Researcher: The target is the SWIM domain zinc finger protein from Thermofilum pendens.

Target sequence: MGFSGYVQKSRETRVKQALREAREIIRRTLGGQPGGSLEEALRDLYERVPREEWLRRALARYLLGTVERQGSSTWVVRGVPELGDRKPLYIVTFTGDRYECSCYRGAYGWARRRSICTHIGAVMLERRRRRIDDYAYGSQ

Starting nanobody, numbered sequentially along its chain: QVQLVESGGGLVQPGGRLRLSCAASGFSFEIDLMQWYRQSPGTERELVAAILMKSDITDYGDSVKGRFTISRDNAKTTVYLEMNSLKPEDTATYYCSALEESKFYWGRGTQVTVSS

In silico complex, binder last:
């Protein structure tokens, strides 16, 4: 049993669990069950991008803790090979009218010429959830 | 006034090397991110390299990974792109960009041509 093989198998289990959890959360949320700020953020995102499998994969990235804010308009998203990522990190930016991702395939907003990637989706969830929490609890 | 000034472009042989510079000036706040993009006529801009200005985390486009290096000089607010093992497909206009306060600023670009 090689160390490399053991680590990859454990990561695969966590990714599969996140994908299953994401499916269940989305089912509850779109089924109208009340929930917290994450579920509200999911509803808001689904209204903008009504693609359930895309949402499930974006939510899985969020649940895996891949999103880290780096600045007022920048985030790093850790790569997940089981979700098709080739790089260990992605940089996502938001300029007030457009998201871009260093995967090169993702953009969302004004003047979009590329499809929206799930790295951007995970950042959108984190941003929306945080704003909802901030309004509800008066935090910054 | 905010300015981004690229330099260092030119004509170079395949397998050659070039160093691009981007000098940033006139910014009122800290720059979060600086990037190099490139564009050939009739195509979308392609991310070449990016650097987060506080943490020095970098990222590269797939086609340049291992050949190009982005770096910076904090004293001058200058970002560099070291380009090695250049190929004809690297021929493009290279643009510097900077992200400040949720807005991207762009330079005019510098032409890189890789040809025999």
């Amino acid at each position: 049993m090689g160390f490399s093989g053991y680590v990859q198998k454990s990561r695969e289990t966590r990714v599969k669990q996140a994908l299953r959890e994401a499916r269940e959360i989305i089912r509850r949320t779109l089924g109208g069950q009340p929930g917290g700020s994450l579920e509200e953020a999911l509803r808001d995102l689904y209204e903008r991008v009504p693609r359930e499998e895309w949402l499930r994969r974006a939510l899985a990235r969020y649940l895996l803790g891949t999103v880290e804010r780096q600045g007022s308009s920048t985030w790093v998203v850790r790569g997940v090979p089981e979700l098709g990522d080739r790089k260990p990190l992605y940089i996502v930016t938001f300029t007030g009218d457009r998201y871009e991702c260093s995967c090169y395939r993702g953009a969302y907003g004004w003047a979009r010429r590329r499809s929206i990637c799930t790295h951007i989706g995970a950042v959108m969830l984190e941003r929306r959830r945080r704003r909802i929490d901030d309004y509800a609890y008066g935090s910054q | 006034q905010v300015q981004l000034v690229e330099s260092g472009g030119g004509l170079v042989q395949p397998g050659g090397r070039l160093r691009l510079s981007c000098a940033a000036s006139g910014f009122s706040f800290e720059i979060d991110l600086m990037q190099w993009y490139r564009q050939s006529p009739g195509t979308e801009r392609e991310l070449v390299a990016a650097i987060l200005m506080k943490s020095d985390i970098t990222d590269y486009g797939d086609s340049v990974k291992g050949r190009f290096t982005i770096s910076r000089d904090n004293a001058k607010t200058t970002v560099y792109l070291e380009m090695n093992s250049l190929k004809p497909e690297d021929t493009a206009t290279y643009y510097c960009s900077a992200l400040e306060e949720s807005k991207f600023y762009w330079g005019r670009g510098t032409q890189v041509t890789v040809s025999s």

Modeller: Every structure and outcome here comes from computation rather than measurement.

Researcher: Can you tell me whether I57→V/D59→L in the binder damages the interface?

Modeller: No, predicted binding holds, and the starting design remains the incumbent. In CDR2, valine rests against target L89 as isoleucine does. Leucine gives up D59's salt bridge to target K87 and hydrogen bond to target S102, packing instead against target I91 and S102. Binder D62 takes over the salt bridge, which may help compensate.

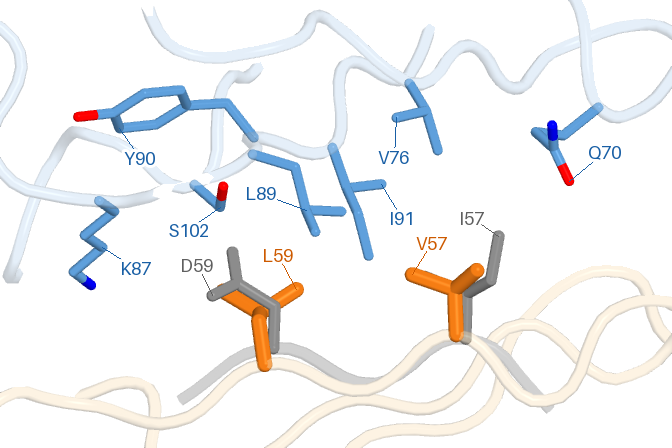
I57→V/D59→L near target K87, L89, I91 and S102, with old side chains gray, new ones orange and target residues blue. These views use one predicted model apiece and draw its polar contacts as dashes; the discussion ignores those that don't recur across predictions.

Researcher: In which direction does the binder's S102→E push binding?

Modeller: Upward, in the prediction, making this the incumbent. The CDR3 serine hydrogen-bonds to target S73 through both backbone and side chain, whereas glutamate lies against target F94 and T95. Its longer reach may suit that neighbouring surface.

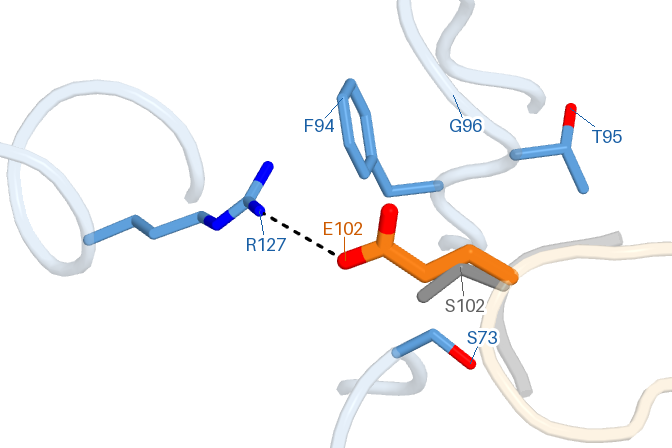
Binder S102→E beside target S73, F94, T95 and R127.

Researcher: Does L52→M/E102→W cost us anything?

Modeller: Yes, predicted binding falls sharply, so the incumbent stays. Beforehand, L52 sits against target Q70, T74 and I91, and E102 against target F94 and T95. The variant cannot be placed reliably on the target, so there are no new contacts to interpret, and neither edit can be singled out.

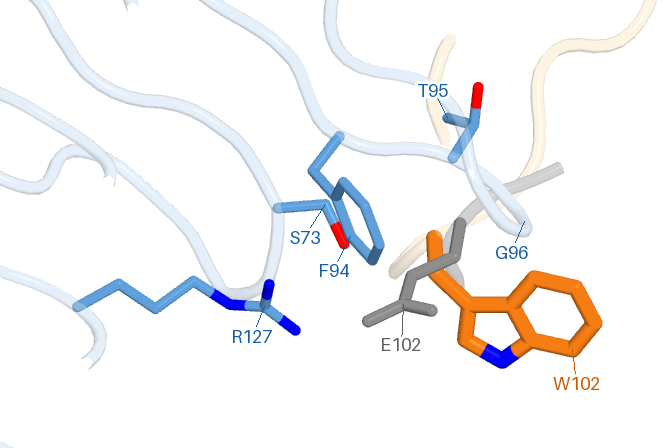
The E102→W edit of the pair, with target S73, F94, T95 and R127.

Researcher: Does E102→W alone damage the interface?

Modeller: Yes, binding is expected to suffer, and glutamate stays. Tryptophan keeps contact with target F94 but exchanges T95 for S73. A bulky ring may fit this spot poorly. The loss is milder than with the pair, suggesting that L52→M adds harm there.

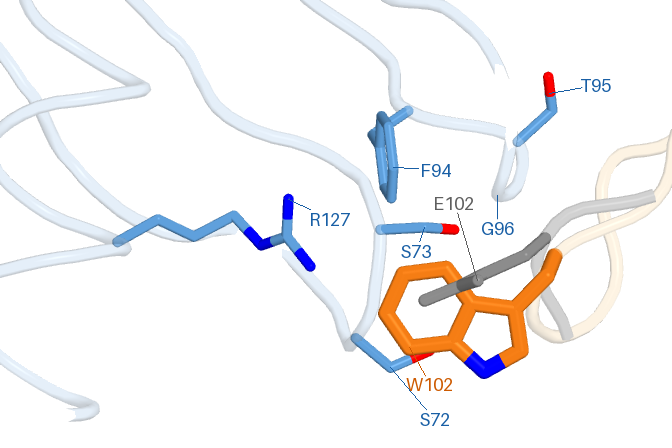
E102→W among target S72, S73, F94 and T95.

Researcher: Which way does F104→Y move binding?

Modeller: Predicted binding rises, and Y104 joins E102 in the incumbent. The CDR3 ring still lies against target T95, and tyrosine, with its added hydroxyl, hydrogen-bonds to target T93. In CDR1, binder D32 also gains contact with target G71 and hydrogen bonds to the backbone of S72 and S73, so the benefit may be partly indirect.

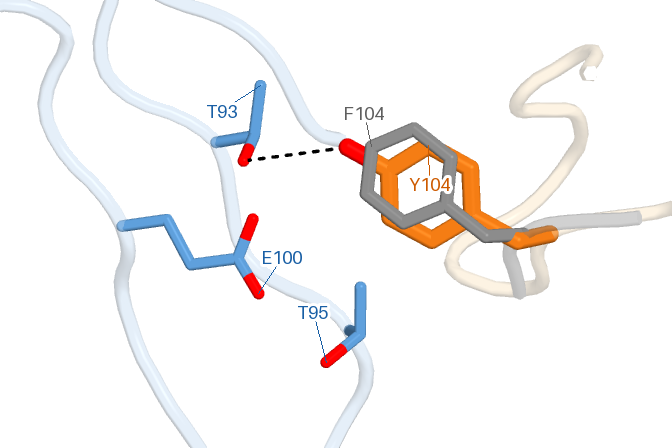
F104→Y beside target T93, T95 and E100.

Researcher: Is there a cost to L52→F?

Modeller: Yes, modelled binding weakens, so leucine stays. Phenylalanine keeps leucine's contacts with target Q70, T74 and I91 and adds V76, which binder I57 now reaches too. However, binder D32 loses its contact with target G71 and its hydrogen bonds to S72. The larger ring may gain packing at the expense of the polar fit next door.

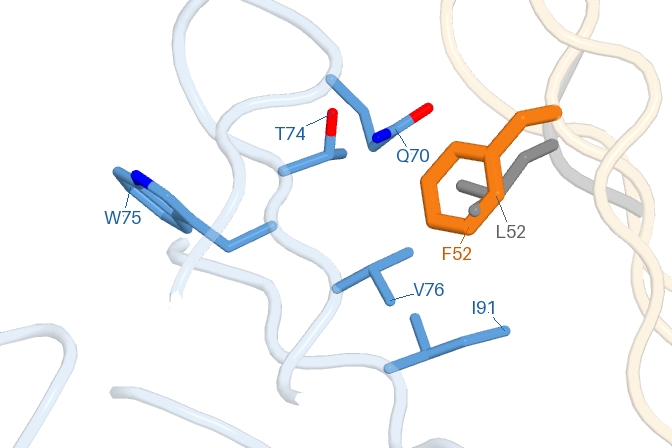
L52→F among target Q70, T74, V76 and I91.

Researcher: Would E102→K harm the interface?

Modeller: Yes, the prediction is weaker binding, and the edit is dropped. In the present incumbent, E102 touches target F94 and T95 and also forms a salt bridge with R127, on a target helix. Lysine retains only T95, and binder D32 loses its bonds to the target backbone. New contacts from binder L33 and E101 do not make up the difference. A positive charge near R127 is plausibly unfavourable.

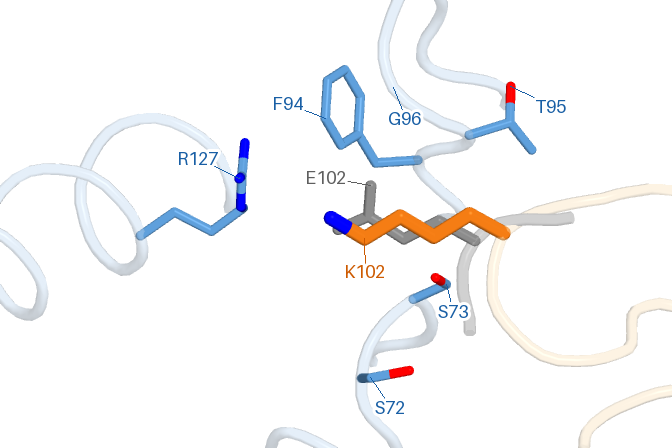
E102→K near target F94, T95 and R127.

Researcher: Where does D32→H/D59→K take binding?

Modeller: Far downward, as computed, and the incumbent stands. D32 hydrogen-bonds to the target's S72 and S73 loop, while D59 pairs with target K87 and bonds to target S102. No dependable arrangement emerges for the variant. Disturbing the loop while placing lysine near another lysine could explain that, but the effects are not separated here.

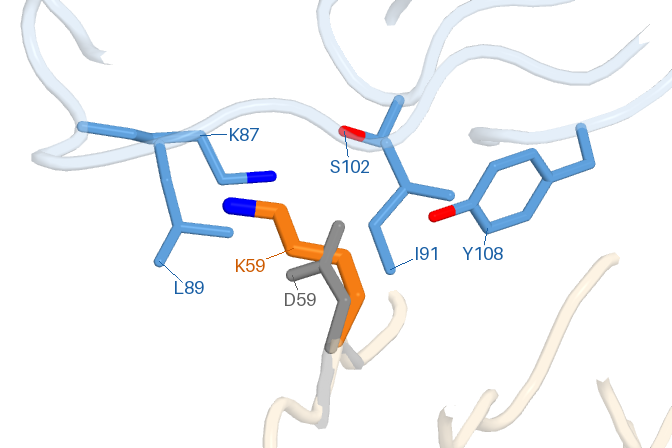
D59→K, with the variant laid onto the earlier design's pose, near target K87, L89, I91 and S102.

Researcher: Do we lose anything with D32→G?

Modeller: Yes, predicted binding drops, so aspartate stays. D32 nestles against target G71 and T74 and hydrogen-bonds to S72 and S73. Glycine makes no lasting contact, and the binder shifts on the target. That suggests the carboxylate, a good acceptor for backbone NH groups and hydroxyls, helps hold the binder in position.

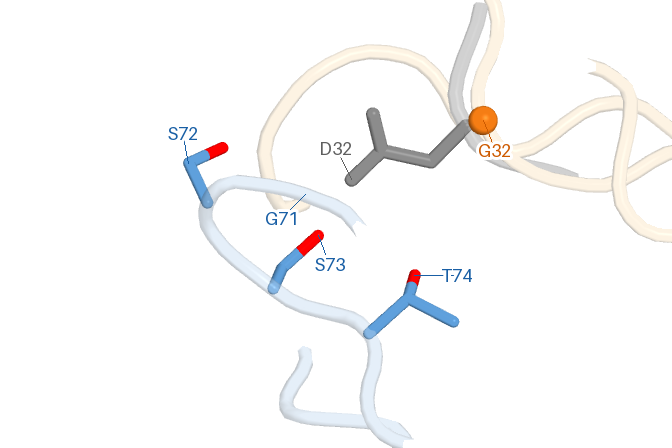
D32→G beside target G71, S72, S73 and T74.

Researcher: Can you say whether E102→G hurts the interface?

Modeller: Binding is expected to hold, and the incumbent keeps E102. Glycine gives up the packing against target F94 and T95 and the salt bridge to R127, but its backbone hydrogen-bonds to target S73. The salt bridge therefore looks dispensable, perhaps because a flexible backbone offers another way to fit.

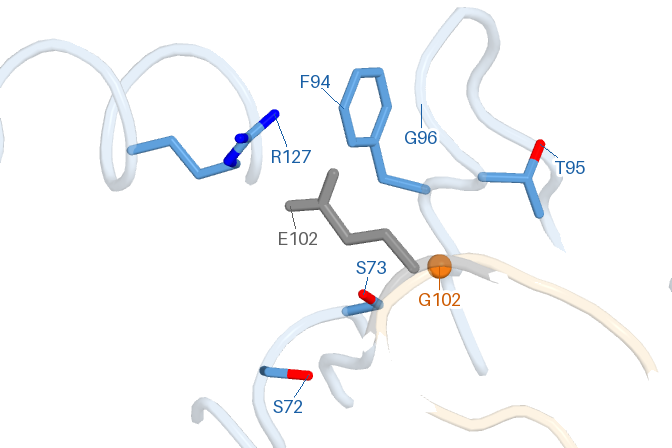
E102→G with target S73, F94, T95 and R127.

Researcher: In which direction does D59→G/E102→R push binding?

Modeller: Steeply downward in the prediction, so neither edit is kept. The incumbent's salt bridges to target K87 and R127 both lose their acidic partner, and arginine may also repel R127. With no trustworthy placement for the variant, this remains an inference about the pair.

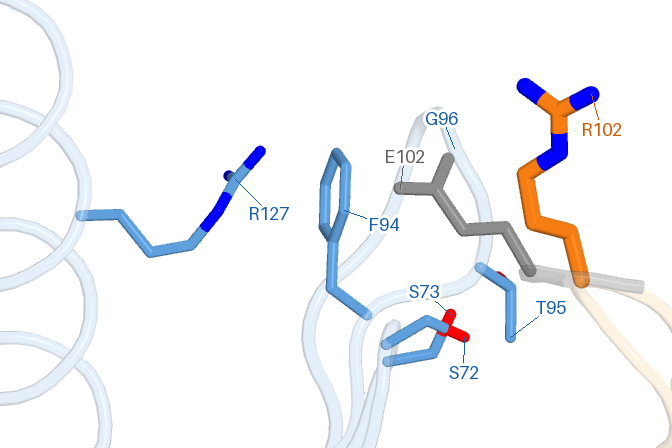
The E102→R edit near target S73, F94, T95 and R127.

Researcher: Does L33→I/Y104→L cost any binding?

Modeller: No cost is predicted, though no gain either, so the incumbent is unchanged. L33 only grazes target T74 and T93, whereas isoleucine settles against I91 and T93. L104 keeps target T95 but lacks tyrosine's hydrogen bond to T93. Elsewhere, binder D32 trades a hydrogen bond with target S72 for bonds with T74, and binder E102 gains a backbone bond to target G96, while some packing is lost. These changes may cancel out.

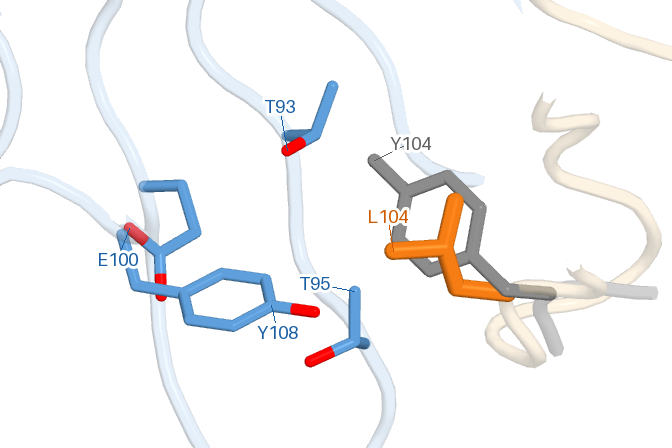
The Y104→L edit beside target T93, T95 and E100.

Researcher: Is D32→H damaging by itself?

Modeller: Yes, modelled binding suffers, and D32 remains. Histidine merely brushes target Q70, G71, S72 and T74, without aspartate's hydrogen bonds, and binder L52 loses contact with target T74. Polarity alone seems insufficient for this loop. The loss is smaller than with D32→H/D59→K, suggesting that the lysine contributes to that decline.

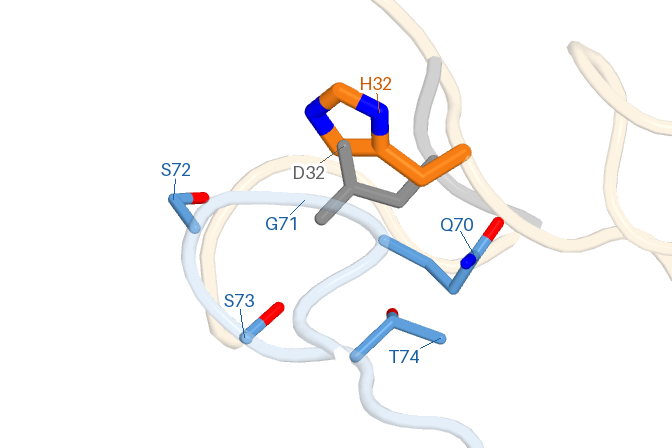
D32→H near target Q70, G71, S72 and T74.

Researcher: Which way does D59→E send binding?

Modeller: Nowhere; predicted binding stays put, as does the incumbent. Glutamate preserves the salt bridge to target K87 but loses the hydrogen bond to target S102. Binder L47 gains contact with target W110, while binder D32 loses a bond to target S72. The site appears to accept a longer acid without benefiting from it.

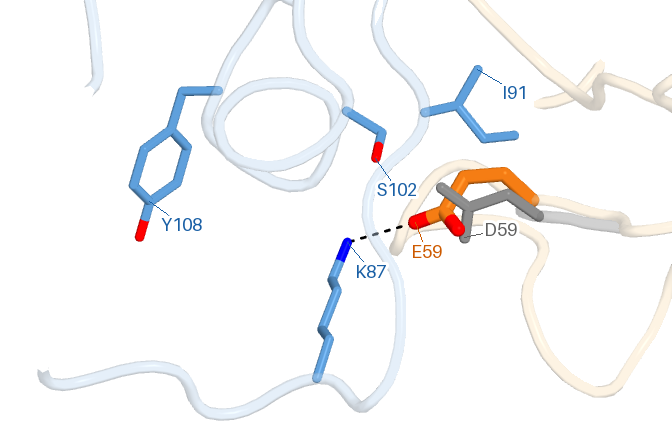
D59→E beside target K87, I91 and S102.

Researcher: Do we pay anything for K54→P?

Modeller: Yes, computed binding declines, so lysine stays. K54 only skims target Q70, and proline has no persistent contact, so the direct contacts explain little. Proline restricts the backbone and may reshape CDR2, which could be why binder D32 loses its hold on target G71 and S72.

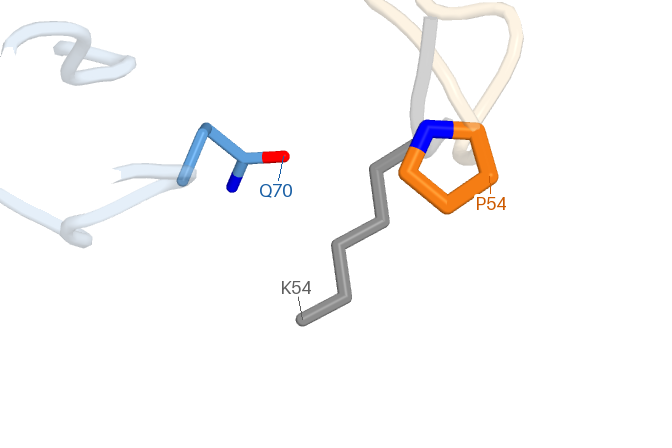
K54→P near target Q70.

Researcher: Would D32→A weaken the interface?

Modeller: Yes, according to the prediction, and the incumbent stands. Alanine's methyl group cannot reproduce aspartate's hydrogen bonds to target S72 and S73, and it finds no stable contact. Binder L33 picks up target I91, and binder D62 pairs with target R86, but these apparently cannot replace the grip on the loop.

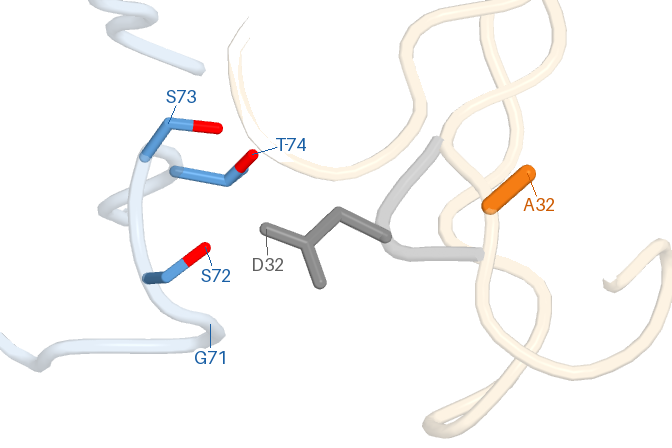
D32→A with target G71, S72, S73 and T74.

Researcher: In which direction does E102→Q/Y104→L move binding?

Modeller: Downward, as modelled, so both edits are discarded. Neutral glutamine keeps target F94 but loses T95 and the salt bridge to R127. Leucine loses tyrosine's contacts with target T93 and T95, and binder D32 loses its bonds to the target backbone. Since Y104→L is tolerated alongside L33→I, its effect may depend on its partner, and the blame cannot be assigned to either edit alone.

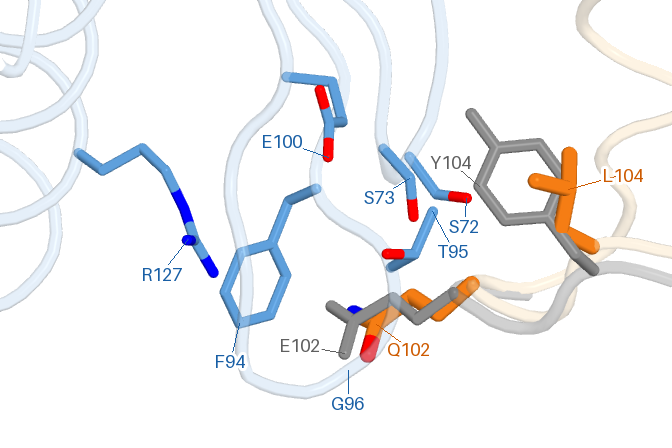
E102→Q/Y104→L near target F94, T95, E100 and R127.

Researcher: Does D32→E/D59→W cost us anything?

Modeller: No, it gains predicted binding and becomes the incumbent. Glutamate keeps aspartate's hydrogen bonds to target S72 and S73 and adds bonds to the backbone and side chain of T74. Tryptophan gives up the salt bridge to target K87 but spreads across target K87, L89, I91 and S102, still hydrogen-bonding to that serine. Binder L33, L47 and I57 gain contacts with target I91, S102 and V76, respectively. Longer reach into the loop and broader packing may both help, though neither edit is tested alone.

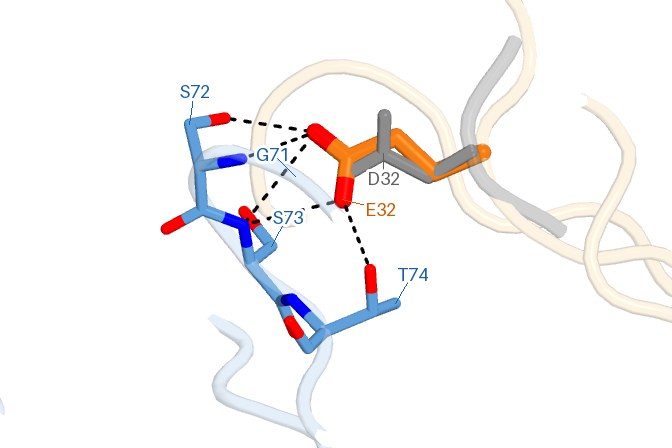
The D32→E edit beside target G71, S72, S73 and T74.

Researcher: Which design comes out best overall?

Modeller: The one carrying D32→E/D59→W/S102→E/F104→Y. It is predicted to bind far better than the starting nanobody, and its interface is modelled with confidence.

Final sequence: QVQLVESGGGLVQPGGRLRLSCAASGFSFEIELMQWYRQSPGTERELVAAILMKSDITWYGDSVKGRFTISRDNAKTTVYLEMNSLKPEDTATYYCSALEEEKYYWGRGTQVTVSS

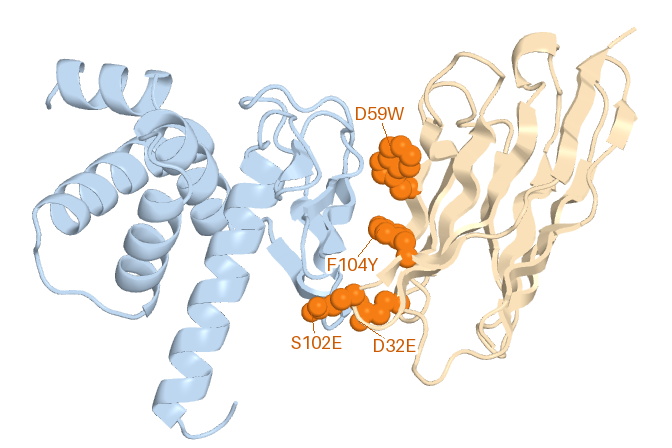
The final complex, with the target pale blue, the binder pale orange and the side chains that differ from the start as orange spheres.

Researcher: What does this target want from a binder?

Modeller: The predictions favour a carboxylate at binder position 32, hydrogen-bonding to the target stretch from S72 to T74. Aspartate serves, and glutamate does well alongside W59, whereas glycine, alanine and histidine all fall short.

In CDR2, they favour hydrophobic packing across target V76, L89 and I91, supplied by binder L52, I57 and W59. Leucine suits position 52 better than phenylalanine, despite the ring's wider contact. Position 59 need not be acidic, perhaps because binder D62 can pair with target K87, as it does in the final design.

In CDR3, binder L99 rests against target S73 and T93, and tyrosine is favoured over phenylalanine at 104, where it both packs and hydrogen-bonds. Binder position 102 does well with glutamate and tolerates glycine, but fares worse with lysine or tryptophan.

The predictions also argue against proline at 54 and against the paired edits that remove acids while adding a positive charge near target K87 or R127. Several weaker variants loosen position 32's hold from a distance, so an edit anywhere is worth checking for its effect on that loop contact.